Interviewer: The target is an NlpC/P60 domain-containing protein from Bacteroidales: MEKVDLTRHLPDINNRELKSFASDEAVMTANDMLSLARTFIGLRYRYGGRTPKGFDCSGFTSYIFSQFGYELKRSSRDQYRCDGEIVDKMQVQPGDLIFFTGRNSKSGNVGHVGIVVDGDPVTGQITFIHSACSSGISIDTTDDPYYSKRFIGVKRVIK

The starting minibinder is: MSDRERVRAAARAALRASDRVDPIAFPLVGAMLVRRALRRTSDPESRARLEAYLRSLAEIGGLDPETGRPLSLPRMRRMIRRFRRYLRRELR

Predicted starting complex, target first:
């Protein structure tokens, strides 16, 4: 178990080393949250759902975060307004919250939320896990025109 | 804080987490708490205790070797109860 994977010497390790002491616990927490989140892939969407019996979008994020001691607001709109700090889409980290409009992409109103799995610091593409009405708990990317058109912003709660 | 005290603090935090979080989340949350302590612990005996806690948590969160699927919820609950008793004995 103590054996270190040599791939940890990848080209971007220097930036991680410079920040590792300040952010190591946050990174580990985010990875553990995502491990929990992935166990629900395939679970069907449930309006108003906030438990493993079925989740709506913000019920999923609030459930995952609560297990790790972070209390989020209930609705996706209030999570965007009240929880965490704004993060540039080019600087997202695993565990950040990602926000979208609802079905009406021109409304500008938050209607959907997910948890960032990974971000591409060059392209700004974001991979996220969420409870979607049509697909339940699943992984999507902002390469999908549906999500890129609806993108609002990213918030960081894990410190 | 001494390494011995750090081990005891991690055990207390894991006990509190076992009461607060759902069984499916507990092995991950518990592991998070123990790994935080382990990163700050140098004494070999204290490290060995924390590593034993991680092994127990990994068993709770692991796959059933016969089916390849996650453990059943009743089995996870039984293993968590056993782990709680172990932690309490460590703290007496």
């Amino acid at each position: 178990m103590e054996k270190v994977d040599l791939t940890r010497h990848l080209p971007d390790i220097n930036n991680r080393e410079l920040k590792s002491f300040a952010s190591d616990e946050a990174v580990m927490t985010a990875n553990d949250m995502l491990s929990l989140a992935r166990t629900f892939i395939g679970l069907r969407y449930r309006y108003g759902g906030r438990t493993p019996k079925g989740f709506d979008c913000s019920g999923f994020t609030s459930y995952i975060f609560s297990q790790f001691g972070y209390e989020l607001k209930r609705s996706s709109r209030d999570q965007y307004r009240c929880d965490g700090e704004i993060v540039d889409k080019m600087q997202v980290q695993p565990g950040d919250l990602i926000f979208f409009t609802g079905r009406n992409s021109k409304s500008g109103n938050v209607g959907h939320v997910g948890i960032v799995v990974d971000g591409d610091p060059v392209t700004g593409q974001i991979t996220f896990i969420h409870s979607a009405c049509s697909s339940g708990i699943s992984i999507d990317t902002t390469d999908d025109p549906y999500y890129s058109k609806r993108f609002i912003g990213v918030k960081r709660v894990i410190k | 804080m001494s390494d011995r005290e750090r081990v005891r603090a991690a055990a207390r935090a894991a006990l509190r987490a076992s009461d607060r979080v759902d069984p499916i989340a507990f092995p991950l949350v518990g592991a998070m708490l123990v790994r935080r302590a382990l990163r700050r612990t140098s004494d070999p005996e204290s490290r060995a205790r924390l590593e034993a806690y991680l092994r127990s948590l990994a068993e709770i969160g692991g796959l059933d070797p016969e089916t390849g699927r996650p453990l059943s919820l009743p089995r996870m609950r039984r293993m968590i109860r056993r782990f709680r008793r172990y932690l309490r004995r460590e703290l007496r």

Designer: All structures and binding outcomes here are computed predictions, with no measurements behind them.

Interviewer: The first variant is D22->S + R36->Q. Binder D22 hydrogen-bonds to target Y63 and, through backbone, to Q67, while binder R36 forms a salt bridge with target E25. Is it correct that this outperforms the start?

Designer: No, it is predicted to do far worse, with no reliable binding pose. Either lost charge could matter, and this variant cannot separate them.

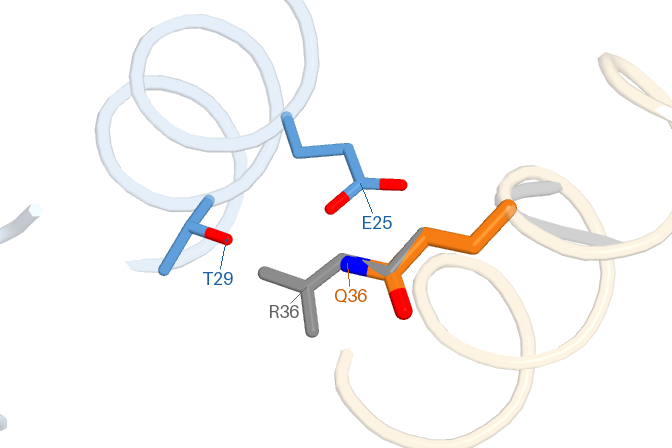
R36->Q is overlaid on the earlier pose, with the old side chain gray, the new one orange, and target E25 and T29 blue. Dashes in these pictures mark polar contacts in a single prediction; the text goes by what most predictions agree on, which may be fewer bonds.

Interviewer: Is D22->Q alone, changing that same partner of target Y63 and Q67, likely to hurt?

Designer: Yes, predicted binding is far worse, and no dependable pose emerges. Glutamine is longer and neutral, so this binder loop may need aspartate's short reach, its charge, or both.

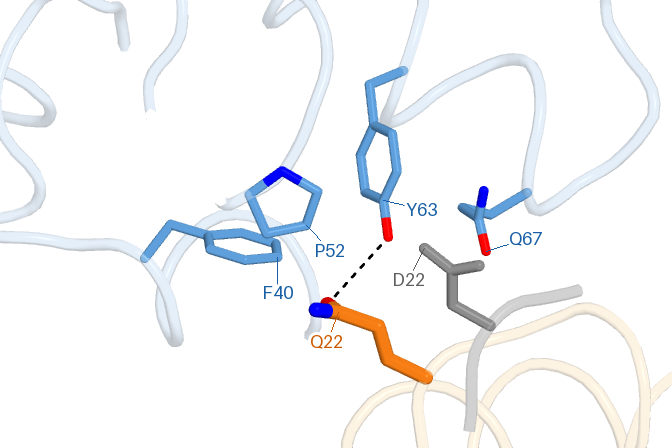
D22->Q is shown with target F40, P52, Y63 and Q67.

Interviewer: In the binder's second helix, L28 rests against target S35, L36 and F68. How does L28->W fare?

Designer: Far better in the prediction, and it becomes the parent for further substitutions. The pose shifts, and tryptophan meets target S35, L36 and T39. Binder M32 gains packing and a backbone hydrogen bond with target D32, while binder I24 leaves target L36. The broad ring probably covers this helical surface more fully.

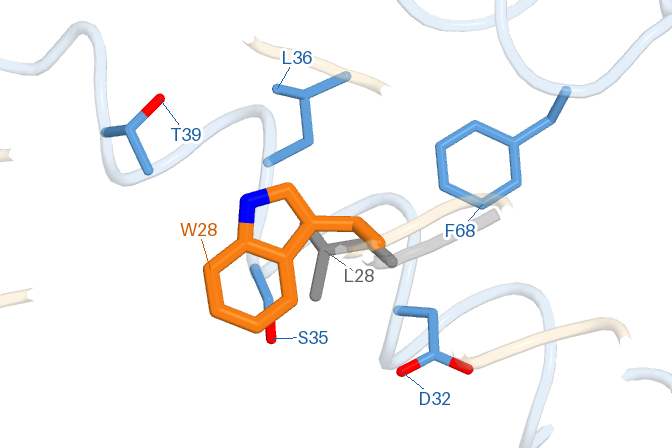
L28->W is shown with target S35, L36, T39 and F68.

Interviewer: In this parent, R40 on the second helix forms a salt bridge with target E25. Does R40->Y leave binding intact?

Designer: No, it impairs predicted binding. Tyrosine hydrogen-bonds to E25, but binder R36 loses its own bridge to that residue, and binder R35 loses contact with target M28. A neutral hydroxyl seems a poor replacement for positive charge here.

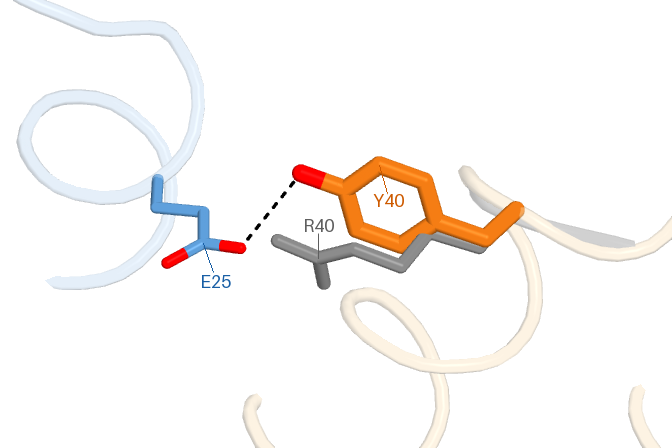
R40->Y appears beside target E25, with the old binder overlaid on the new pose.

Interviewer: Next door, binder R39 pairs with target D24 and touches M28. Is it correct that R39->E beats the parent?

Designer: No, it is predicted to underperform. Glutamate still touches target M28, but puts a negative charge near D24, probably turning attraction into repulsion.

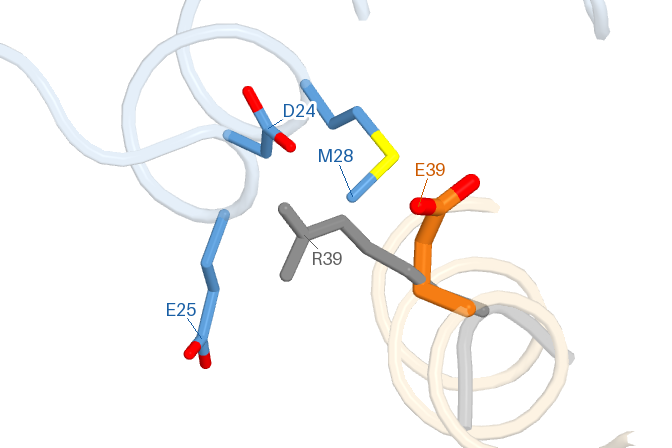
R39->E is shown with target D24, E25 and M28.

Interviewer: Binder D22 contacts target Y63 and Q67, while binder R35, on the second helix, lies against target M28 and bridges to D32. Is D22->N + R35->M likely to hurt?

Designer: Yes, it is predicted to hurt badly, leaving the binder's placement uncertain. Asparagine keeps aspartate's size without its charge, and methionine cannot form a salt bridge. Either could be responsible.

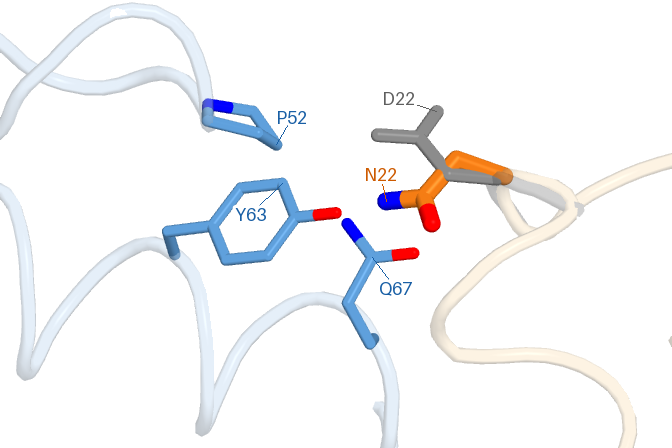
D22->N is overlaid on the earlier pose near target P52, Y63 and Q67.

Interviewer: How does R39->L + Y53->R fare? Binder R39 contacts target D24 and M28, while Y53, in the binder's third helix, has no steady target contact.

Designer: It fares better in the prediction and becomes the parent. Leucine gives up the salt bridge and nestles against target E25 and M28, while binder R53 makes no lasting contact. Nonpolar packing beside methionine is a plausible reason, but neither substitution is tested alone.

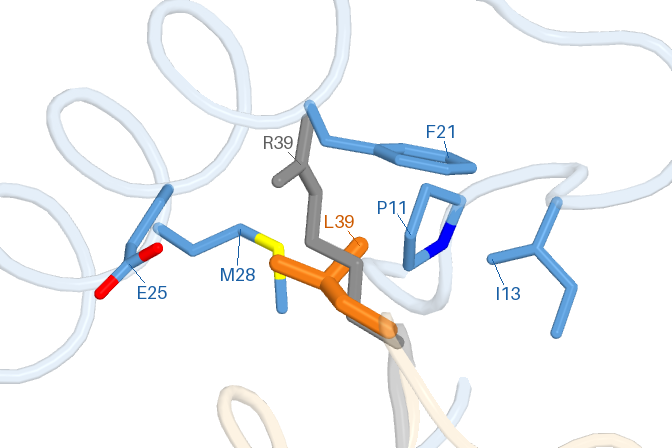
R39->L appears with target P11, E25 and M28, with the old binder overlaid on the new pose.

Interviewer: In the binder's loops, T41 has no steady partner and P70 touches target M1. Does T41->Y + P70->I leave binding intact?

Designer: No, modelled binding is far worse, with no trustworthy pose. Losing proline's rigidity or adding a bulky ring might disturb the loops, but the contacts do not settle it.

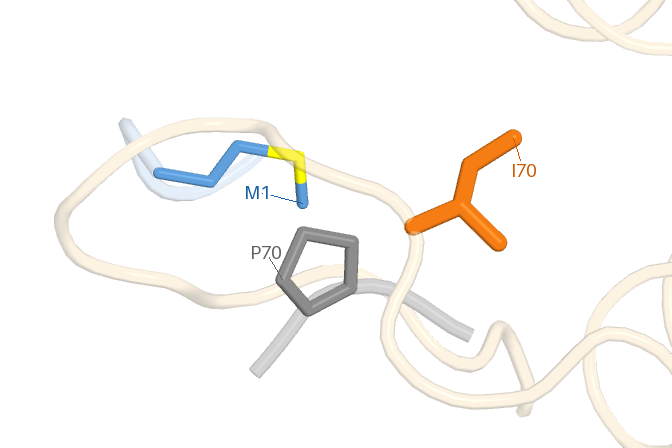
P70->I is shown with target M1.

Interviewer: Binder W28 now lies against target S35 and L36. Is it correct that W28->Y outperforms the parent?

Designer: No, predicted performance is on par, so the parent keeps tryptophan. Tyrosine touches target S35, L36 and T39, suggesting that a smaller aromatic ring can do the same job.

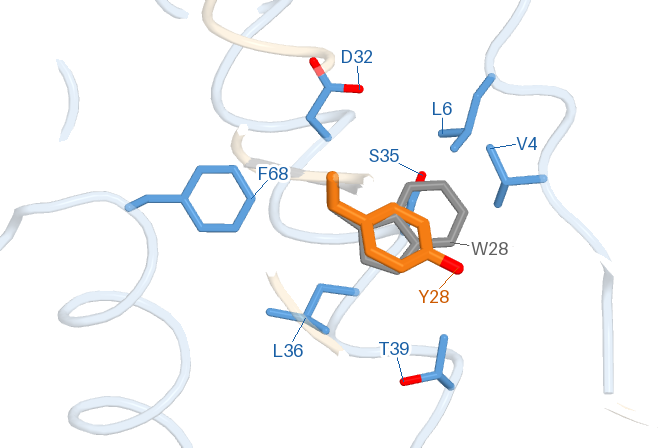
W28->Y is shown with target S35, L36 and T39.

Interviewer: R20, in the binder's first helix, hydrogen-bonds to the backbone of target S66 and Q67, and binder D22 engages target Y63 and Q67. Is R20->K + D22->Q likely to hurt?

Designer: Yes, the prediction is far worse and gives no clear docking arrangement. D22->Q alone is already very damaging in the starting design, so this says little about lysine.

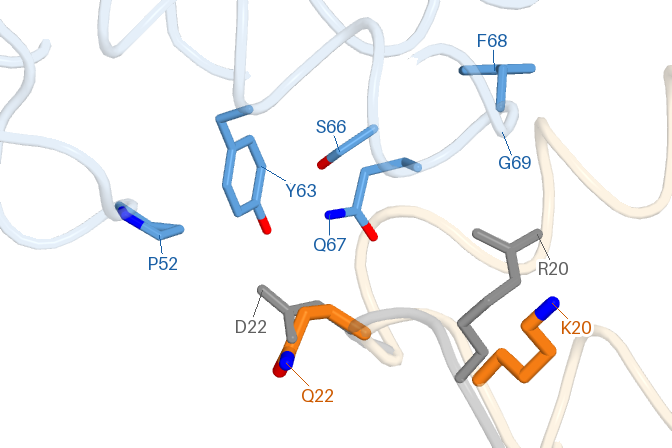
R20->K + D22->Q is shown with target Y63, S66 and Q67.

Interviewer: How does W28->L fare, restoring the binder's original residue against target S35 and L36?

Designer: Far worse in the prediction, with no reliable pose. Leucine does allow a pose in the starting design, but both comparisons favor the ring, probably for its broader packing surface.

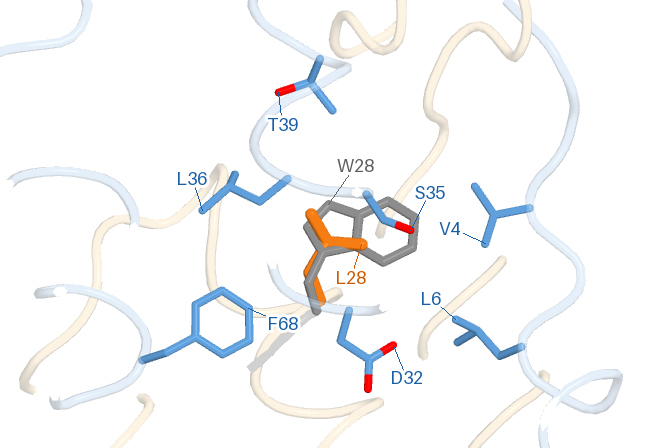
W28->L is overlaid on the earlier pose near target S35, L36 and T39.

Interviewer: L57, in the binder's third helix, has no steady target contact. Does L57->F leave binding intact?

Designer: No, it impairs predicted binding. Phenylalanine makes no steady contact either, so the interface offers no explanation. The larger side chain might disturb the binder's own packing.

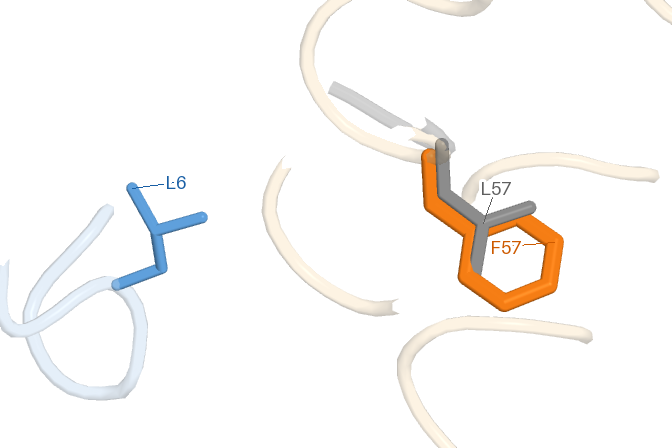
L57->F is shown with target L6.

Interviewer: D22->I replaces the binder's hydrogen-bonding partner for target Y63 and Q67. Is it correct that this beats the parent?

Designer: No, it is predicted to do far worse, and its placement is unresolved. Isoleucine's side chain cannot hydrogen-bond. Since polar glutamine also fares badly, the site seems to need something more specific than polarity.

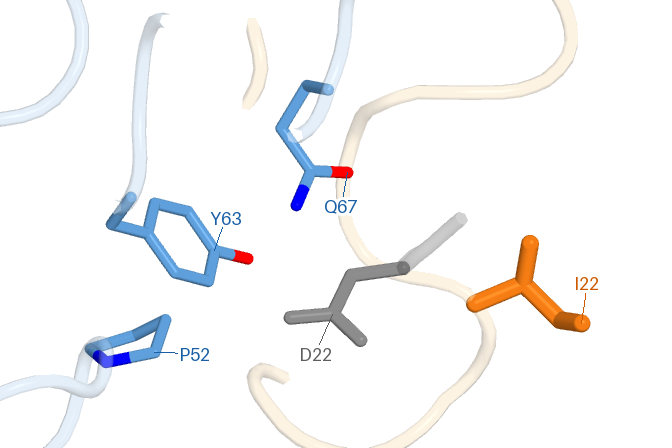
D22->I is shown with target P52, Y63 and Q67.

Interviewer: Binder R35 contacts target M28 and D32, binder L39 touches target E25 and M28, and R47 in the binder's third helix has no steady partner. Is R35->K + L39->F + R47->E likely to hurt?

Designer: Yes, predicted binding falls sharply. Lysine keeps the bridge to target D32 but trades M28 for P11, phenylalanine meets target D24 and M28, and glutamate finds no partner. The pose shifts, breaking the contacts of binder R20 and V21 around target S66 and Q67. That distant loss may explain the result, though no single substitution can be blamed.

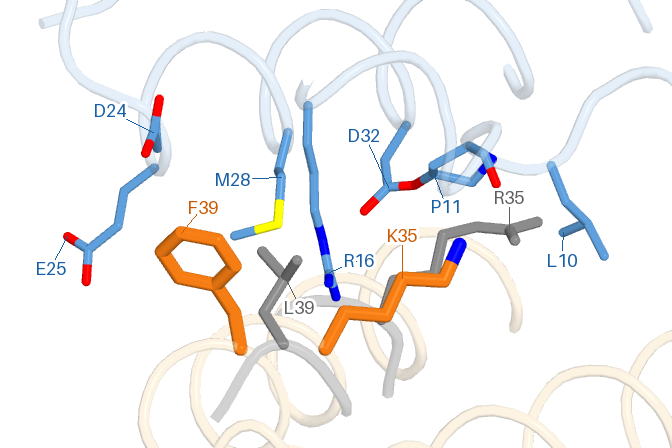
R35->K + L39->F is shown with target P11, D24, E25, M28 and D32.

Interviewer: How does W28->Y + R35->H + L71->Y fare? Binder W28 touches target S35 and L36, binder R35 contacts target M28 and D32, and binder loop residue L71 has no steady contact.

Designer: It is predicted to fare better and becomes the parent. Binder Y28 adds target T39, histidine keeps target M28 and hydrogen-bonds to D32 in place of the salt bridge, and binder Y71 has no lasting contact. W28->Y alone is about neutral, so the gain probably involves the other substitutions or the combination.

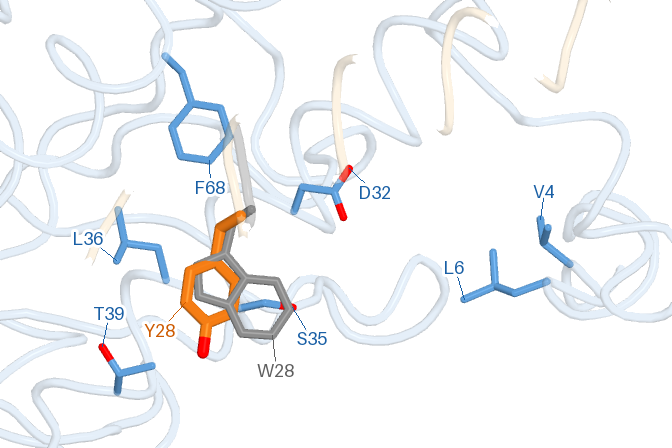
W28->Y is shown with target D32, S35, L36 and T39.

Interviewer: Binder Y28 sits against target S35, L36 and T39. Does Y28->F leave binding intact?

Designer: Yes, predicted binding is essentially untouched, and tyrosine stays. Phenylalanine keeps those contacts and adds target V4 and L6 without clear benefit. The ring appears to matter more than the hydroxyl.

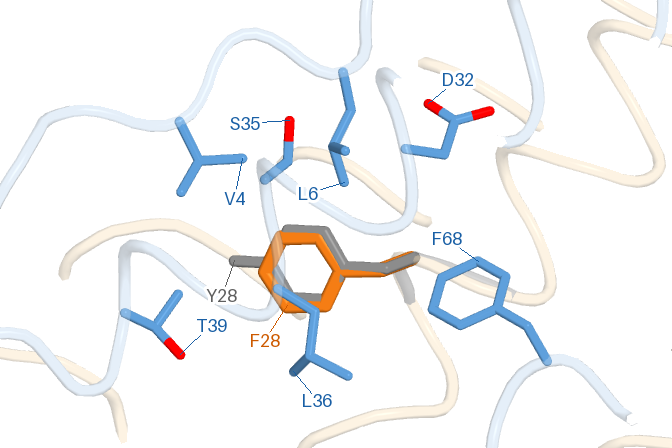
Y28->F appears with target V4, L6, S35, L36 and T39, with the old binder overlaid on the new pose.

Interviewer: L73, in the binder's fourth helix, has no steady target contact. Is it correct that L73->P outperforms the parent?

Designer: No, the two are predicted to be on par, and the parent stays. Proline makes no steady contact either. It often disrupts helices, but any effect here apparently spares the interface.

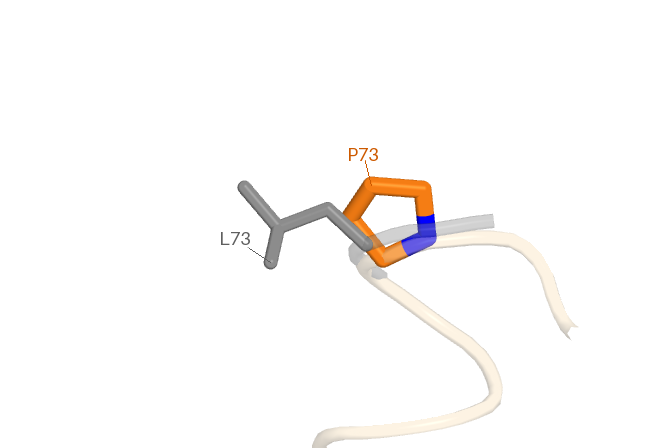
L73->P is shown with no target residue close enough to draw.

Interviewer: Which design is best overall?

Designer: The one carrying L28->Y + R35->H + R39->L + Y53->R + L71->Y relative to the start. It is predicted to bind far better than the start, with a confidently modelled interface: MSDRERVRAAARAALRASDRVDPIAFPYVGAMLVHRALLRTSDPESRARLEARLRSLAEIGGLDPETGRPYSLPRMRRMIRRFRRYLRRELR

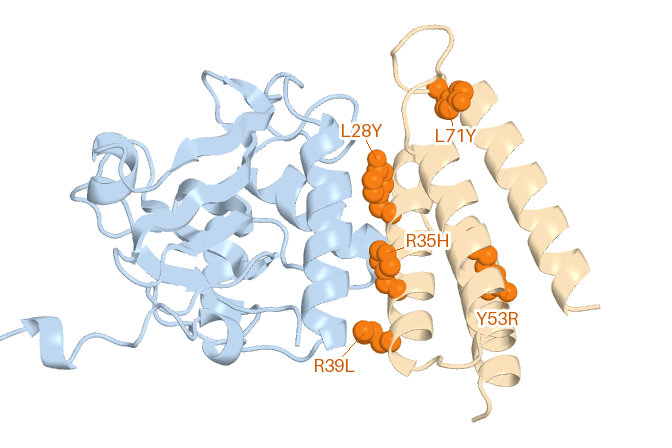
The final complex has the target pale blue, the binder pale orange, and side chains that differ from the start as orange spheres.

Interviewer: What does this target want from a binder?

Designer: The predictions favor aspartate at binder position 22, facing target Y63 and Q67, with binder R20 bonding to the target backbone nearby. They also favor an aromatic ring at position 28 against target S35, L36 and T39, where tryptophan, tyrosine and phenylalanine all serve. Binder V21, I24, A25, V29 and M32 supply nonpolar packing, though alternatives there are untested.

Farther along the second helix, the favored design places R36 and R40 against target E25, leucine at 39 against target M28, and histidine at 35 as a polar partner for target D32. The support for that leucine and histidine, and for R36, comes only from combined substitutions.

The predictions argue against replacing binder D22, returning to leucine at 28, putting a negative charge at 39 beside target D24, or trading binder R40 for tyrosine. They also disfavor L57->F, so even positions without steady target contact need care.